# Side-chain changes at an antibody interface with a YchJ-like protein

Target, a YchJ-like middle NTF2-like domain-containing protein from Kiritimatiellota (possibly a single domain of it): MKFDKCPCGSGIDFEACCGGIVAGRREALTAEALMRSRYTAYILKKVDYLVETTHPDERSDDLAGSIRKWMRQVEWLKLHVVATEGGSDLDEFGQVEFIAEYIANSGPGRHHECSVFEKVDGKWCYVGEECE

Starting antibody Fv: VH: EVQLVESGGGLVQPGKSLKLSCEASGFKFSRSGMHWVRQAPGRGLESVAYISYDGSTTKYADAVKGRFTVSRDNAKNLLFLQMNILKSEDTAMYYCARGKTILSYWGQGTMVTVSS VL: DIQMTQSPSSLPASLGDRVTINCQASQDIGKYLNWYQQKPGKAPKLLIYYTEFLQDGVPSRFSGSGSGRDSSFTISSLESEDIGSYYCQQFYSYPHTFGPGTKLEIK

The predicted pose of the binder on its target:
Amino acid sequence: MKFDKCPCGSGIDFEACCGGIVAGRREALTAEALMRSRYTAYILKKVDYLVETTHPDERSDDLAGSIRKWMRQVEWLKLHVVATEGGSDLDEFGQVEFIAEYIANSGPGRHHECSVFEKVDGKWCYVGEECE
Amino acid sequence: EVQLVESGGGLVQPGKSLKLSCEASGFKFSRSGMHWVRQAPGRGLESVAYISYDGSTTKYADAVKGRFTVSRDNAKNLLFLQMNILKSEDTAMYYCARGKTILSYWGQGTMVTVSS
Amino acid sequence: DIQMTQSPSSLPASLGDRVTINCQASQDIGKYLNWYQQKPGKAPKLLIYYTEFLQDGVPSRFSGSGSGRDSSFTISSLESEDIGSYYCQQFYSYPHTFGPGTKLEIK
Repeated sequence: MKFDKCPCGSGIDFEACCGGIVAGRREALTAEALMRSRYTAYILKKVDYLVETTHPDERSDDLAGSIRKWMRQVEWLKLHVVATEGGSDLDEFGQVEFIAEYIANSGPGRHHECSVFEKVDGKWCYVGEECE
Repeated sequence: EVQLVESGGGLVQPGKSLKLSCEASGFKFSRSGMHWVRQAPGRGLESVAYISYDGSTTKYADAVKGRFTVSRDNAKNLLFLQMNILKSEDTAMYYCARGKTILSYWGQGTMVTVSS
Repeated sequence: DIQMTQSPSSLPASLGDRVTINCQASQDIGKYLNWYQQKPGKAPKLLIYYTEFLQDGVPSRFSGSGSGRDSSFTISSLESEDIGSYYCQQFYSYPHTFGPGTKLEIK
């Protein structure tokens, strides 16, 4: 699948936004940039990227399998980033609140999440969501 | 299930202080921003205070700035509102609510009446 | 502070009616707006967030739309359990101000 504008909805060209980050050519400098890159990675089916950007303490043995299962169940349509708390390039912790619209076998839906991020060895990693 | 239970309301005289508590359960409290919102009898809703998930950011409505202090104890799942120099216009039902921008869950409130 | 207004302030309606409540902001707030219902004697309840998305557990007869300064909330077919007050709230900037409310009554 080829993109002109990034599927994360930033309005920035794909390669200058998430494309370069998912490919490993650039680092995500903020929690929001990491969150957007992970959203794009779900669309691109980049399972290894999603595992590598998950906080080491949150990587279950079954993480890759769970990610592949979810990728088969939903088609992501649109991302709305609605707020952040912390997560700047100088911060060690951050949160990103977003709404992602999707289509599943059961029909259209949306996923609302406040995702938690933390730096590990200077790199942003996904920790989990606000609700358990 | 998510639950928020406010306490500490009551009848107080103008110029006095009162501390409200909100006990949270059913979610990771230390990952959630929290609001205090109030409603004077027969009136609409008014934002009072916000505190970020780690307590590093607090925000206040102008009407309470300098008099009210929001705080949290993440180890005990408690949100607080210290209300100093109370005025009759502070009379209201006080609710705690979970979220930064989208207040998905609300407590049932605790009533504060400021009267001489 | 961003000022919010609502119209109408009071809305008598019959069961089965289509009901629309309007909300206006003093500046452009994009889609950064929520709708809450407050039944008599109860805490507020989130119905719609980010202008148009239904909170989990909210019946599909509720909907929202709008952008910028103007937003609306609609009940497609009024039911008796919908009695109460309805508030919009902007979350574009703190304080996250609420509209003054619309009291919905069954006539």

The site lay mostly on the target's strands, where acidic residues (Glu85, Glu97, Glu101) were interspersed with nonpolar ones (Val82, Ile99, Val116), and extended to the loop from Glu129 to Glu132. Numbering runs sequentially along each chain, without an antibody numbering scheme.

All structures here were modeled, so every effect on binding is a prediction rather than a measurement. Each mutant was built on, and compared with, the best design so far, called the working design.

## 1. Heavy-chain R31K

For the R31K mutant, binding was expected to be much weaker than the starting design's. Heavy-chain Arg31 had lain against target Val116 and Glu130, hydrogen-bonding to the Glu129 backbone and, through its own backbone, to Gln95. The mutant could not be placed reliably. Lysine kept the charge, so arginine's reach and flat guanidinium group may have mattered.

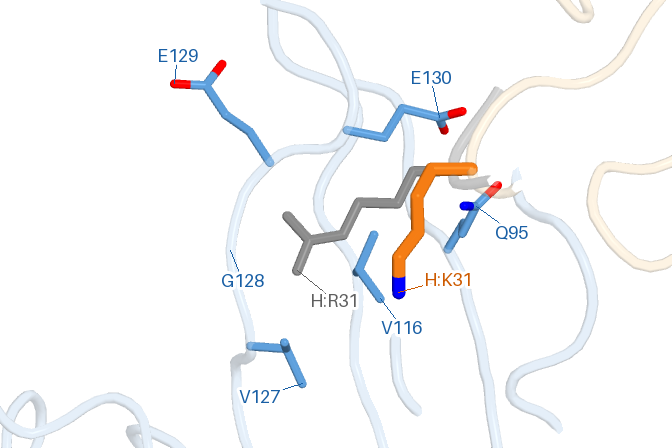
Heavy-chain R31K near target Gln95, Val116, Glu129 and Glu130, with the old side chain gray, the new one orange and target residues blue. Dashes in these pictures mark polar contacts in a single prediction; the discussion ignores those that don't recur across predictions.

## 2. Heavy-chain S32K

Taking on S32K brought a large predicted loss of binding. Heavy-chain Ser32 had hydrogen-bonded to target Glu130, which lysine merely touched. Heavy-chain Arg98 gained a salt bridge to target Glu132, but Arg31 lost its Val116 contact and Glu129 bond, and heavy-chain Tyr50 no longer rested against Glu85. The long side chain probably disturbed its neighbors.

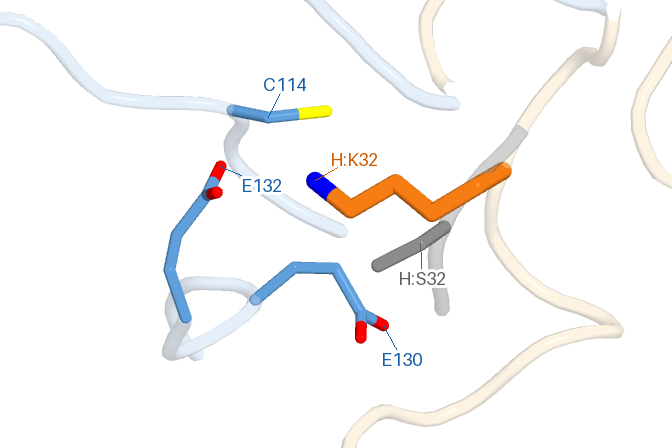
Heavy-chain S32K with target Cys114, Glu130 and Glu132.

## 3. Heavy-chain S52H

Predicted affinity for the S52H mutant fell sharply. Heavy-chain Ser52, in CDR-H2, had sat against target Glu85. No dependable complex emerged with histidine, whose ring may have been too bulky there.

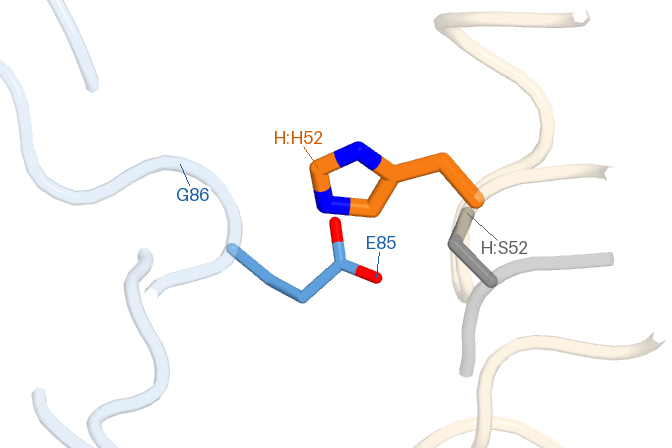
Heavy-chain S52H beside target Glu85 and Gly86.

## 4. Heavy-chain R31S with light-chain Y49D, Y50F and D56S

Per the model, R31S, Y49D, Y50F and D56S together probably impaired recognition severely. Besides removing heavy-chain Arg31, they altered light-chain Tyr50, which had covered target His80, Val82 and Ile99. They also removed light-chain Tyr49 and Asp56, which had held target Arg110 by a hydrogen bond and a salt bridge, respectively. The mutant's placement was uncertain, and no single change could be blamed.

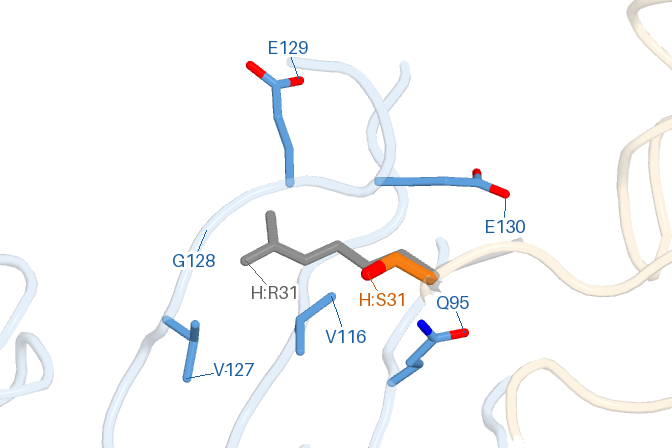
Heavy-chain R31S, overlaid on the earlier design's pose, near target Gln95, Val116 and Glu130.

## 5. Heavy-chain T101R

With T101R, expected binding was far weaker than the working design's. Heavy-chain Thr101, in CDR-H3, had hydrogen-bonded to target Glu97. Arginine could in principle pair with that acid, but no trustworthy pose was found. Perhaps only a short side chain fitted.

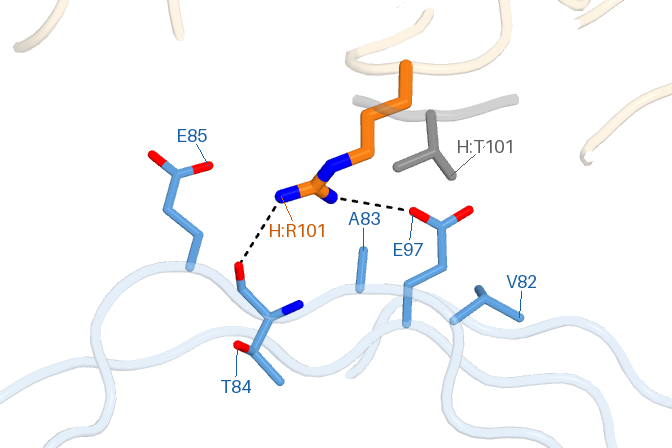
Heavy-chain T101R among target Val82, Ala83, Glu85 and Glu97.

## 6. Heavy-chain K100Y

Adopting K100Y led to a heavy loss of modeled binding. Heavy-chain Lys100 had rested against target Ala83 and formed a salt bridge with Glu85. Tyrosine left the binding mode unresolved, possibly because its rigid ring needed too much room.

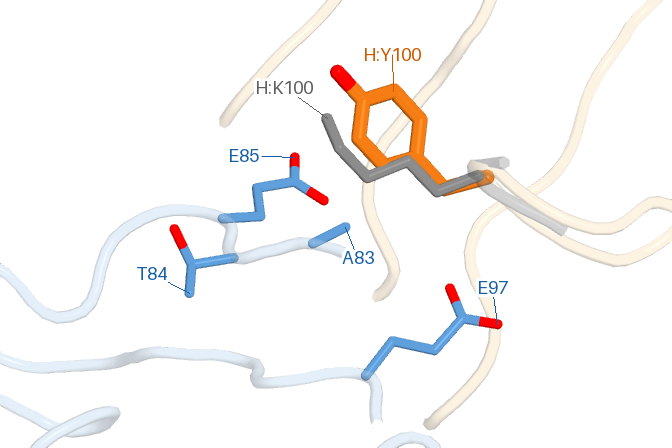
Heavy-chain K100Y with target Ala83, Thr84, Glu85 and Glu97.

## 7. Heavy-chain K28N, R31E and S32N with light-chain F53I

Predicted affinity dropped steeply for the mutant combining K28N, R31E, S32N and F53I. The three CDR-H1 residues had met the target's acidic loop, while light-chain Phe53 had covered target His80, Ile99, Glu101 and Arg110. No reliable complex formed. Making CDR-H1 more negative plausibly repelled the loop, though the changes were not separated.

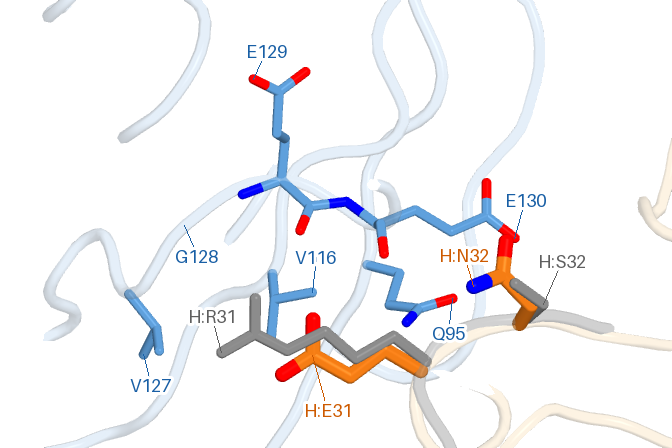
Heavy-chain R31E and S32N, overlaid on the earlier design's pose, near target Gln95, Glu129 and Glu130.

## 8. Heavy-chain K100L

In the model, K100L probably enhanced recognition. Leucine gave up lysine's salt bridge but still touched target Ala83 and Glu85, and also reached Glu97 and Cys114. Heavy-chain Thr57 gained a hydrogen bond to target Glu85, heavy-chain Thr101 and Ile102 engaged Glu97 further, and light-chain Glu52 no longer sat close to the like-charged target Glu101.

A medium-sized aliphatic side chain apparently fitted better than either lysine or tyrosine. This mutant became the working design.

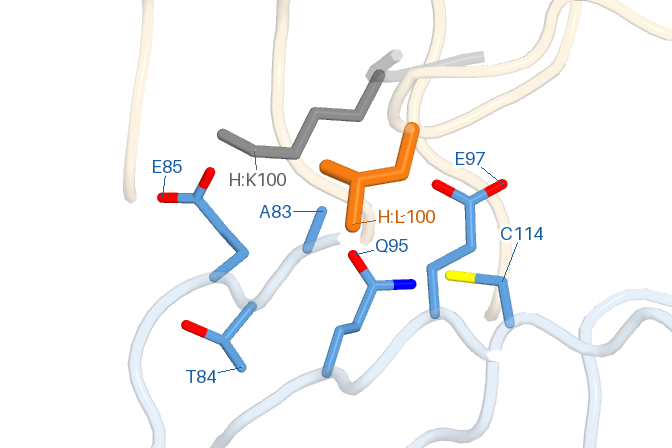
Heavy-chain K100L among target Ala83, Glu85, Glu97 and Cys114.

## 9. Heavy-chain Y53T and G99S with light-chain Y32R and Y49T

For the mutant carrying Y53T, G99S, Y32R and Y49T, expected binding was much weaker than the working design's. Heavy-chain Tyr53 had contacted target Gln95 and Val116, and heavy-chain Gly99 had grazed Glu130. Light-chain Tyr32 had met target Val82, and light-chain Tyr49 had met Ile99 and His112. The model could not settle on a pose. Losing so much aromatic surface was a plausible cause, but no change was isolated.

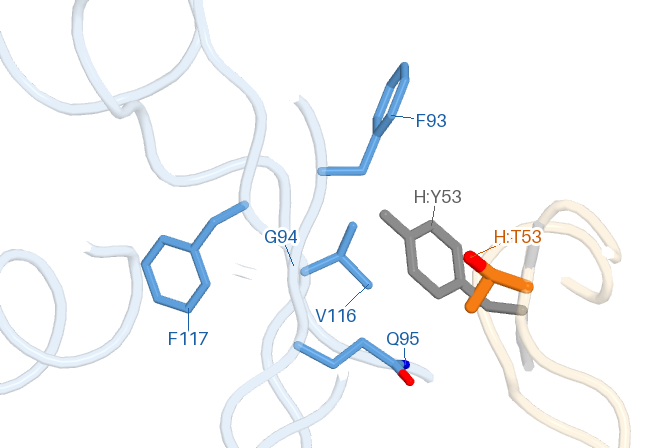
Heavy-chain Y53T, overlaid on the earlier design's pose, near target Phe93, Gln95 and Val116.

## 10. Light-chain F53Q

Introducing F53Q produced a large predicted loss of binding. The ring of light-chain Phe53 had spanned target His80, Ile99, Glu101 and Arg110, whereas the glutamine mutant had no credible placement. Although much of this patch was polar, it seemed to want a flat, nonpolar cover.

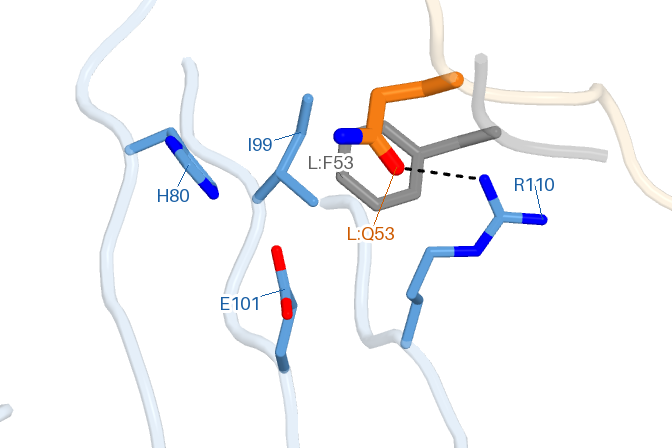
Light-chain F53Q with target His80, Ile99, Glu101 and Arg110.

## 11. Heavy-chain Y53W

Predicted affinity for the Y53W mutant stayed about the same. Tryptophan kept tyrosine's contact with target Gln95 but exchanged Val116 for Phe93, apparently an even trade. The working design retained tyrosine.

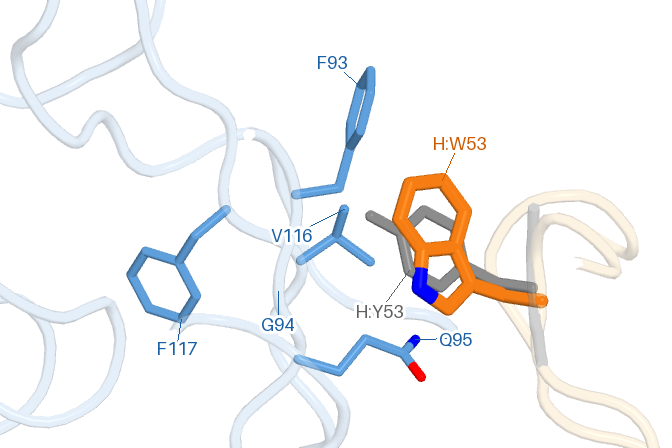
Heavy-chain Y53W near target Phe93, Gln95 and Val116.

## 12. Heavy-chain Y53F

According to the model, Y53F probably improved recognition. Phenylalanine kept tyrosine's contacts with target Gln95 and Val116 and added Phe93 and Gly94. Smaller than tryptophan and lacking tyrosine's hydroxyl, the ring seemingly settled across the whole patch. The change was carried forward.

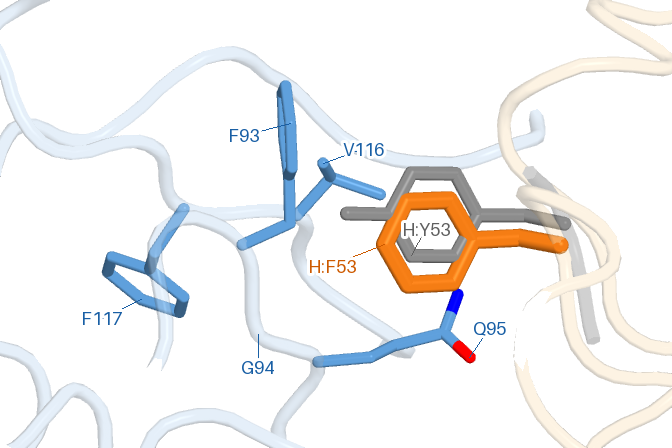
Heavy-chain Y53F against target Phe93, Gly94, Gln95 and Val116.

## 13. Heavy-chain S32A and G33A with light-chain Y32H and T51A

With S32A, G33A, Y32H and T51A together, binding was expected to be stronger than the working design's. Heavy-chain Ala32 still touched target Glu130, without serine's hydrogen bond, and heavy-chain Ala33 brushed Glu130 as well as Gln95. Light-chain His32 only grazed target Val82, which tyrosine had met firmly, and light-chain position 51 made no steady contact before or after. Heavy-chain Arg31 and Leu100 lost contact with target Glu130 and Glu85, respectively.

These contacts did not explain the gain, and no single change could be credited. All four entered the working design.

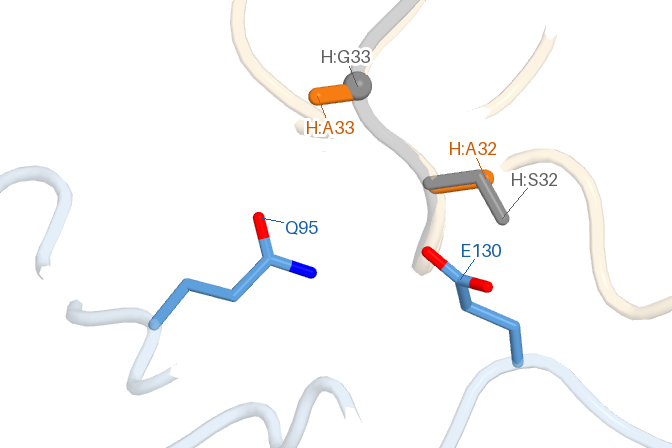
Heavy-chain S32A and G33A beside target Gln95 and Glu130.

## 14. Heavy-chain F53R

Placing F53R in the heavy chain gave a predicted loss of binding. Arginine kept contact with target Phe93, Gln95 and Val116, lost Gly94, and formed a salt bridge with Glu118. Heavy-chain Arg31 gained a salt bridge to target Glu132 but left Gly128 and the side-by-side contact with Glu129, while heavy-chain Lys28 lost its backbone hydrogen bond to Glu130. The new charge pairs apparently did not repay the poorer fit, and phenylalanine stayed.

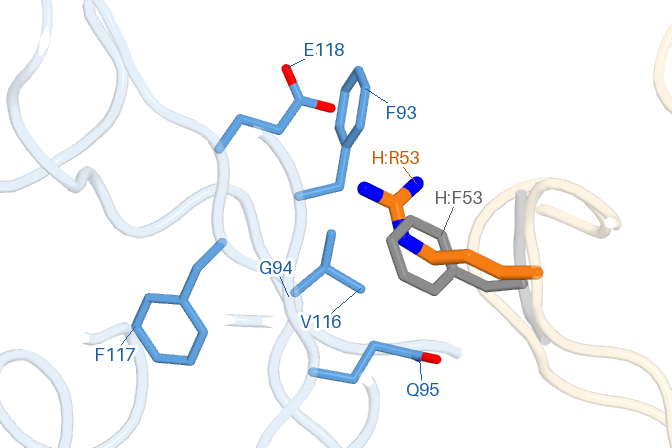
Heavy-chain F53R near target Phe93, Gln95, Val116 and Glu118.

## The resulting design

The best design was mutant 13, carrying heavy-chain S32A, G33A, Y53F and K100L with light-chain Y32H and T51A. Its interface was modeled with confidence, and its predicted binding was far better than the starting design's.

Final sequence: VH: EVQLVESGGGLVQPGKSLKLSCEASGFKFSRAAMHWVRQAPGRGLESVAYISFDGSTTKYADAVKGRFTVSRDNAKNLLFLQMNILKSEDTAMYYCARGLTILSYWGQGTMVTVSS VL: DIQMTQSPSSLPASLGDRVTINCQASQDIGKHLNWYQQKPGKAPKLLIYYAEFLQDGVPSRFSGSGSGRDSSFTISSLESEDIGSYYCQQFYSYPHTFGPGTKLEIK

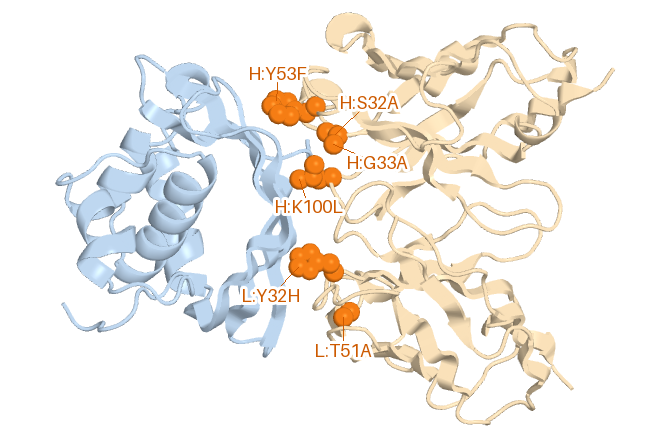
The whole final complex, with the target pale blue, the binder pale orange and side chains that differ from the start as orange spheres.

## What the target wanted

The predictions favored close-fitting nonpolar side chains over the strands: heavy-chain Leu100 at target Ala83 and Cys114, heavy-chain Phe53 at Phe93 and Val116, and light-chain Phe53 at His80 and Ile99. Light-chain Tyr49 and Tyr50 extended that cover, and light-chain Asp56 paired with target Arg110, though these three were never changed alone.

Along the target's acidic loop, the models favored arginine at heavy-chain 31 and a small residue at 32. Short heavy-chain Ser52 and Thr101 suited target Glu85 and Glu97, respectively.

The predictions argued against bulk at heavy-chain 32, 52 and 101, tyrosine at heavy-chain 100, and glutamine in place of light-chain Phe53. They also discouraged adding positive charge simply because an acid was near: every single change that introduced lysine or arginine lowered predicted binding.